The starting design is a 63-residue minibinder modelled against a HAD-IIB family hydrolase from Coprobacillaceae.

Target sequence: MKAFASDLDGTLVFDRKVKDKDKEAIHMFQKKNMFGVYTGRPICSLFDIEDISFDFYIVSSGALLLDRNKKMIEEHIIDKNLAKDIFNYYINKATIIVQTDDLHHFYATGYYNNPLLTLIDSFEDIGDLKVYSISLVFDTNKEAASYVLDVNERYPLLSGYQNNNSIDIVVKGVSKGTGVKAMKKHLNADEMLGIGDSYNDLPLFKASDYSFTFHSSATQNVI

Starting sequence: MSELAFIRENARRYGRVARRIARERARGRRHIELSDDEVSDAGAIVPILMAVDPELFEELLRA

The binder's fourth helix lies in a hydrophobic groove lined by target F4, A25, F29 and F35. Its single strand pairs with target S211 to T213, while its first helix rests against target E24 and M28. All structures and effects are computed rather than measured, each effect coming from a comparison of predicted interfaces.

The first design combines E3V, H31A and M50F. Binder E3 touches target M28, H31 hydrogen-bonds to target S211 and T213, and M50 meets target F212. The modelled interface deteriorates. The binder shifts, V3 adds target E24, and F50 moves to target M28. Alanine cannot make the histidine's side-chain bonds, which may contribute.

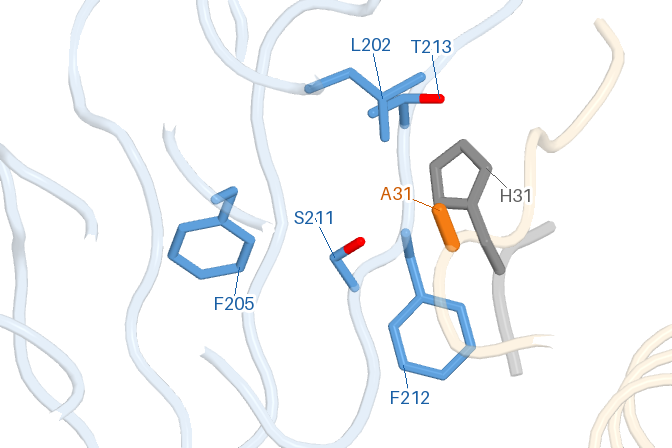
H31A near target F205, S211 and T213, with the old side chain gray, the new one orange and target residues blue. These views use one predicted model apiece and draw its polar contacts as dashes; a bond that most other predictions lack is treated as absent in the text.

E3R, I45V and V52K, also made on the starting design, replace residues touching target M28, K21/A25 and M28/F29, respectively. The predicted loss is large. R3 pairs with target E24 but approaches the like-charged K31, V45 moves to target D22 and F35, and K52 turns to target E191. The new salt bridges apparently cannot offset the lost hydrophobic contacts.

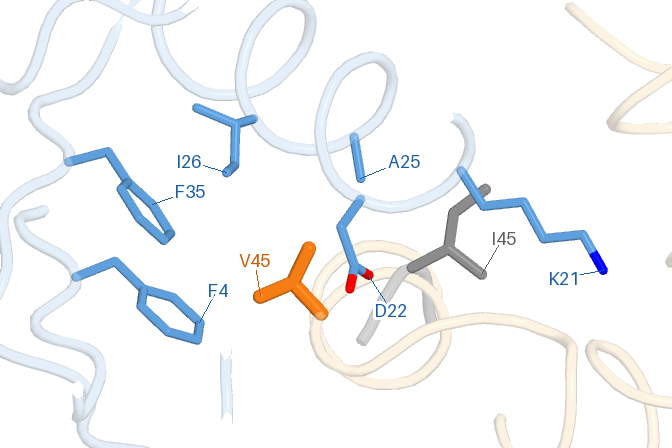
I45V near target K21, D22, A25 and F35.

Next come I32L, D36Y and P47Y. Binder I32 and P47 both touch target F212, while D36 grazes target H215. Predicted affinity decreases. L32 preserves the strand pairing and Y47 reaches target F4 and I195, but the binder shifts and loses hydrogen bonds to target T213 and H215, perhaps to accommodate the bulkier ring.

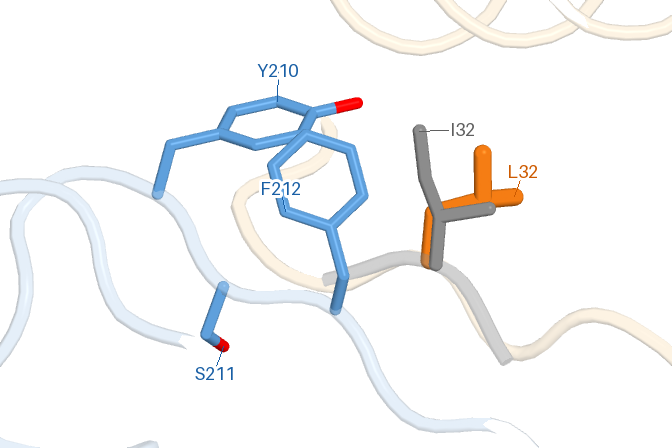
I32L beside target Y210, S211 and F212.

In the design with A44V, V52D and A63D, the old residues touch target D22/F214, target M28/F29 and nothing consistently, respectively. The modelled interface improves, making this the current lead. V44 meets target T11, D22 and I195, plausibly filling space that alanine leaves open. D52 retains target F29, and D63 stays free. No substitution can be credited alone.

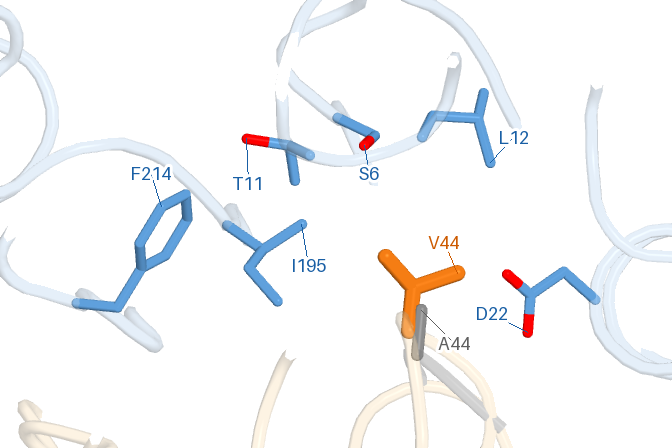
A44V near target T11, D22, I195 and F214.

A11I, A26R and L61V alter binder helix positions with no steady target contact. The result is a predicted gain, and this design becomes the current lead. The new residues also stay clear of the target, but binder E3 gains a salt bridge to target K31, F6 reaches target K21, and D36 settles against target H215. Any benefit is presumably indirect.

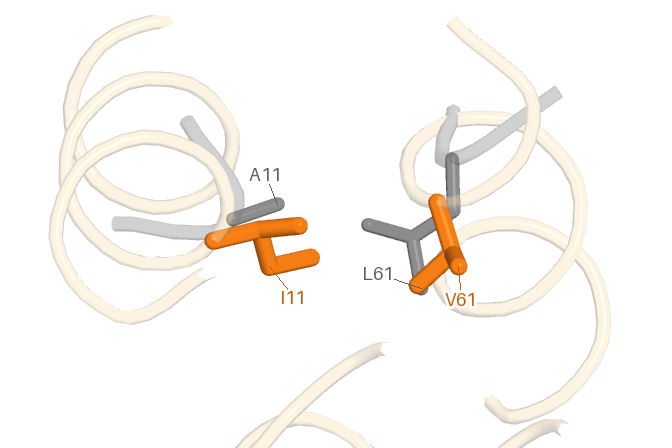
A11I and L61V, with no target residue close enough to be drawn.

R30I, E33R and A51V follow. In the current lead, R30 forms a salt bridge with target E191, E33 skims target H215, and A51 nestles among target F4, F29 and L193. The predicted effect is strongly negative, and the binder cannot be placed reliably. Losing the arginine's charge or crowding the alanine's site could be responsible.

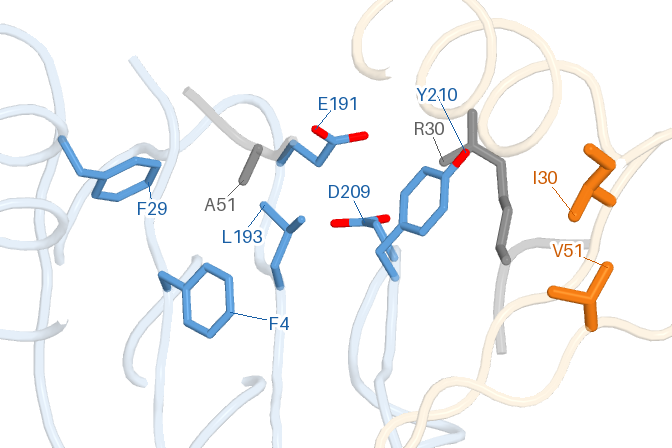
A51V and R30I, laid onto the earlier design's pose, near target F4, F29, E191 and L193.

F6Y, Y14L and P47Y replace a ring lying across target K21, E24 and M28, a hydrogen-bond partner of target K21, and a proline against target F4, I195 and F212. The modelled interaction gets much weaker. Y6 stays on the target helix, but L14 and Y47 make no lasting contact. Leucine lacks the bonding hydroxyl, and tyrosine again seems a poor fit at position 47.

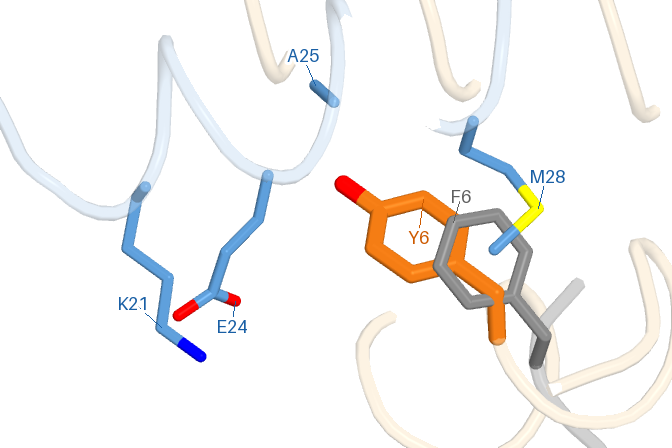
F6Y near target K21, E24 and M28, with the old binder laid onto the new pose.

Another design carries E3D, R30F and L34D. Binder E3 and R30 form salt bridges with target K31 and E191, and L34 pairs with target T213 while touching F214. Predicted affinity decreases sharply. The binder shifts, D3 and D34 disengage, and F30 only brushes target Y210. Both salt bridges vanish, and aspartate probably suits the aromatic surface poorly.

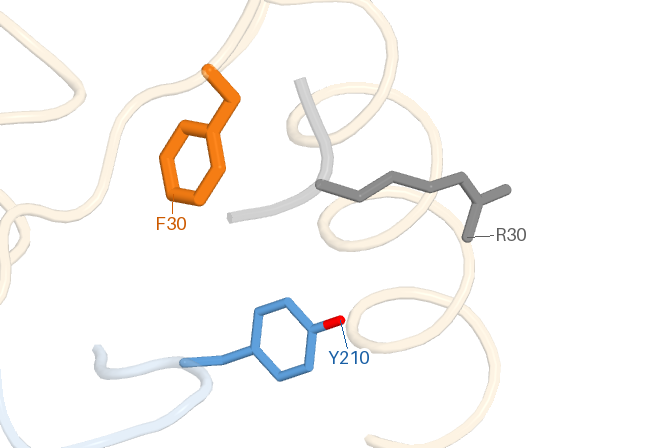
R30F beside target Y210, with the old binder laid onto the new pose.

E3Q, L34H and V44Y alter the same glutamate and leucine, along with the valine against target T11, D22 and I195. The modelled interface deteriorates severely, leaving no dependable placement. Glutamine cannot form the salt bridge, and tyrosine may be too large for the valine's pocket.

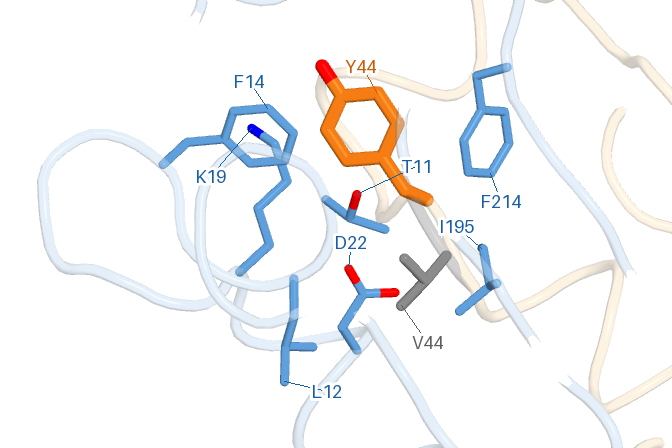
V44Y near target T11, D22, I195 and F214.

With F6Q, N10Q and L34M, the residues replaced touch target K21/E24/M28, the edge of K21, and T213/F214, respectively. The predicted effect is negative. Neither glutamine holds a contact, while M34 keeps its backbone bond but turns toward target F212. Losing the nonpolar cover over target M28 is a likely cost.

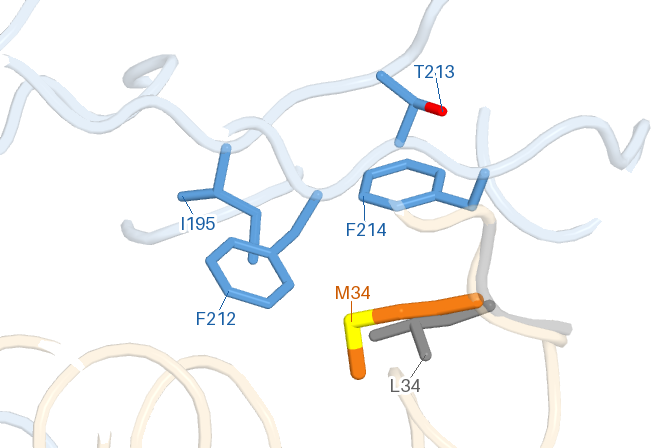
L34M near target F212, T213 and F214.

R25I, D52N and P54A affect binder residues that hydrogen-bond to target Y210, touch target F29 and graze target K2, respectively. A predicted loss follows. I25 still meets target Y210 but cannot hydrogen-bond to it, N52 only skims target M28, and A54 is free. The binder shifts and loses its salt bridge to target K31, so the cost may be distributed.

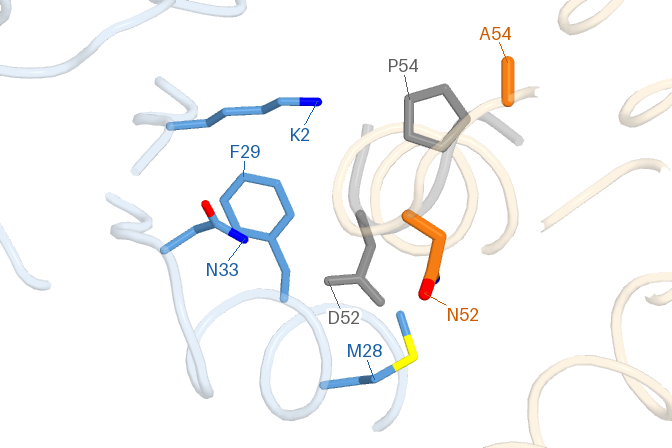
D52N and P54A near target K2, M28 and F29.

The next design has I7L, L34K and D52L, where the old residues touch target M28, T213/F214 and F29, respectively. The modelled interaction gets weaker. K34 retains the leucine's contacts and L52 adds target M28, yet binder L7 and E3 disengage. A loosened first helix may outweigh the added contact.

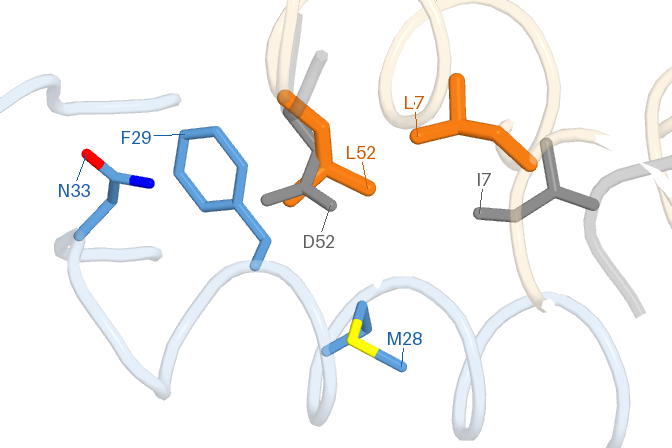
D52L and I7L near target M28 and F29.

V44A, I45L and D52V restore two starting residues, at positions facing target T11/D22/I195 and F29, and replace the isoleucine beside target K21 and D22. Predicted affinity is essentially unchanged, and the current lead stays. A44 makes only light contact, L45 keeps target K21, and V52 regains target M28. Neither V44 nor D52 appears indispensable in this combination.

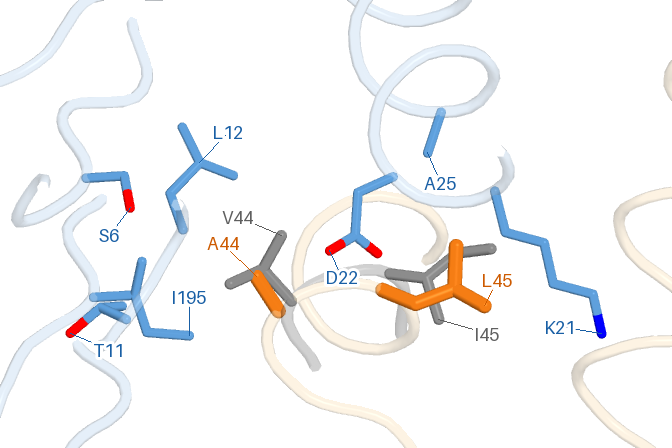
V44A and I45L near target T11, K21, D22 and I195.

S35R, G43V and A51Q change two binder loop residues that graze target F214 and the alanine enclosed by target F4, F29 and L193. The predicted loss is substantial. R35 is free and V43 reaches target T11 and D22, but Q51 loses the alanine's close fit and its backbone bond to target K2. As with valine, the site may lack room.

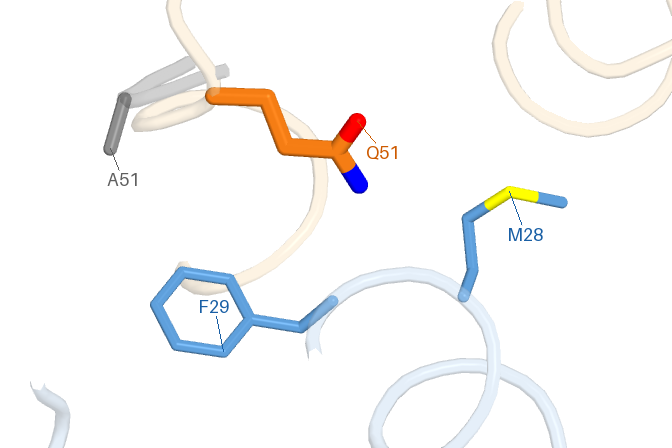
A51Q near target M28 and F29, with the old binder laid onto the new pose.

In the design with F6M, V39I and A42Y, the old residues touch target K21/E24/M28, touch F214, and skim K21/D22, respectively. The modelled interface holds about steady, so the current lead is retained. M6 still covers target E24 and M28, I39 keeps target F214, and Y42 remains peripheral. Preserving hydrophobic character probably explains the tolerance.

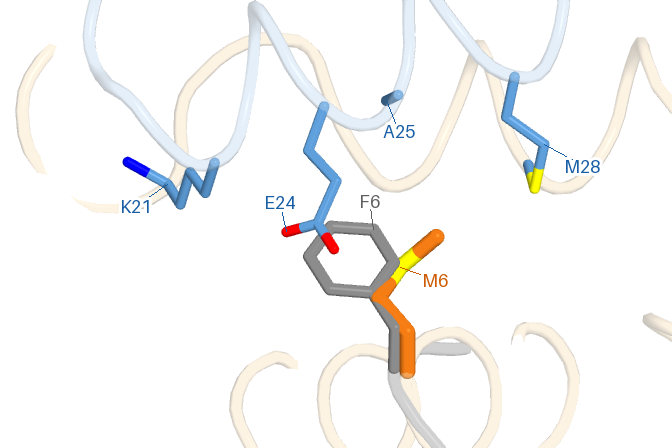
F6M near target K21, E24 and M28.

F6P, Y14S and R29K replace both binder rings that contact target K21, plus a loop arginine grazing target Y210. Predicted affinity decreases steeply. K29 behaves like the arginine, but P6 hardly reaches target E24 and S14 loses contact. Both are likely too short, and proline may also distort the first helix.

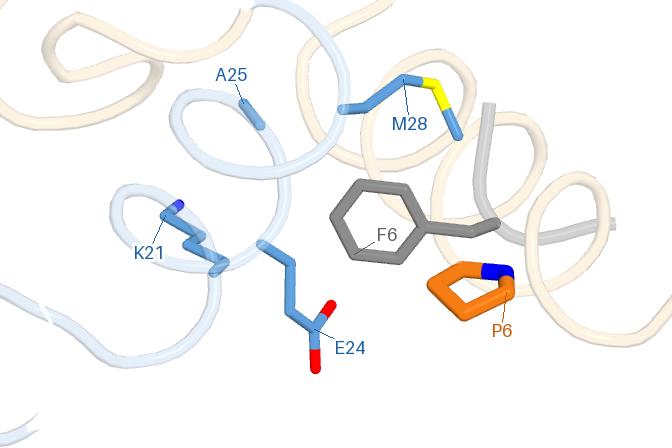
F6P near target K21, E24 and M28.

D36E, D41E and I48Q alter aspartates hydrogen-bonded to target H215 and K21, and the isoleucine among target F4, A25, F29 and F35. The predicted effect is heavily negative, with no credible binding position. Putting a polar amide into the hydrophobic groove is the most plausible cause, though it is not tested alone.

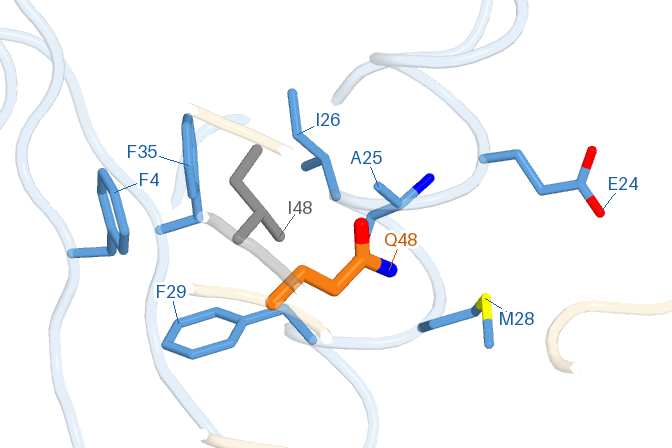
I48Q, laid onto the earlier design's pose, among target F4, A25, F29 and F35.

H31R, I32Y and L49H replace two strand residues bonded to target S211 and a leucine that skims target A25. The modelled interaction gets far weaker, and the binder's position becomes uncertain. The larger side chains may obstruct strand pairing, but no contacts are available to confirm this.

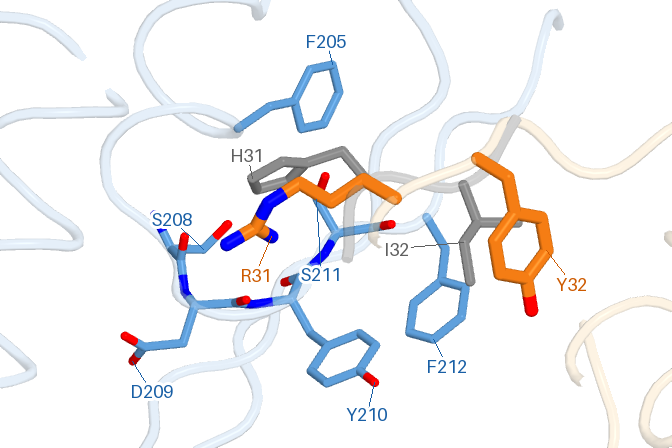
I32Y and H31R, laid onto the earlier design's pose, near target F205, S211 and F212.

The best design overall carries A11I, A26R, A44V, V52D, L61V and A63D. Its interface is confidently predicted and greatly improved over the start.

Final sequence: MSELAFIRENIRRYGRVARRIARERRRGRRHIELSDDEVSDAGVIVPILMADDPELFEELVRD

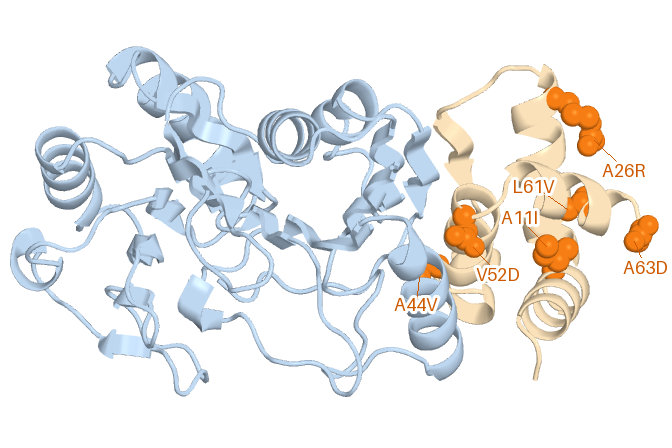
The final complex, with the target pale blue, the binder pale orange and side chains that differ from the start as orange spheres.

Although every substitution was tested alongside others, the predictions favor a consistent arrangement. In the target's hydrophobic groove, the binder needs a branched nonpolar residue at position 48 and compact ones at 44, 47 and 51. Along the target's strand, the predictions favor intact backbone pairing, with H31 bonded to target S211 and with I32 and L34 against target F212 and F214. Over target M28, phenylalanine or methionine suits binder position 6. Around the rim, binder E3, Y14, R25 and R30 provide polar partners for target K31, K21, Y210 and E191. Designs fare worse in the predictions when they remove these partners, put polar groups in the groove, or add bulk at its tight positions or along the strand.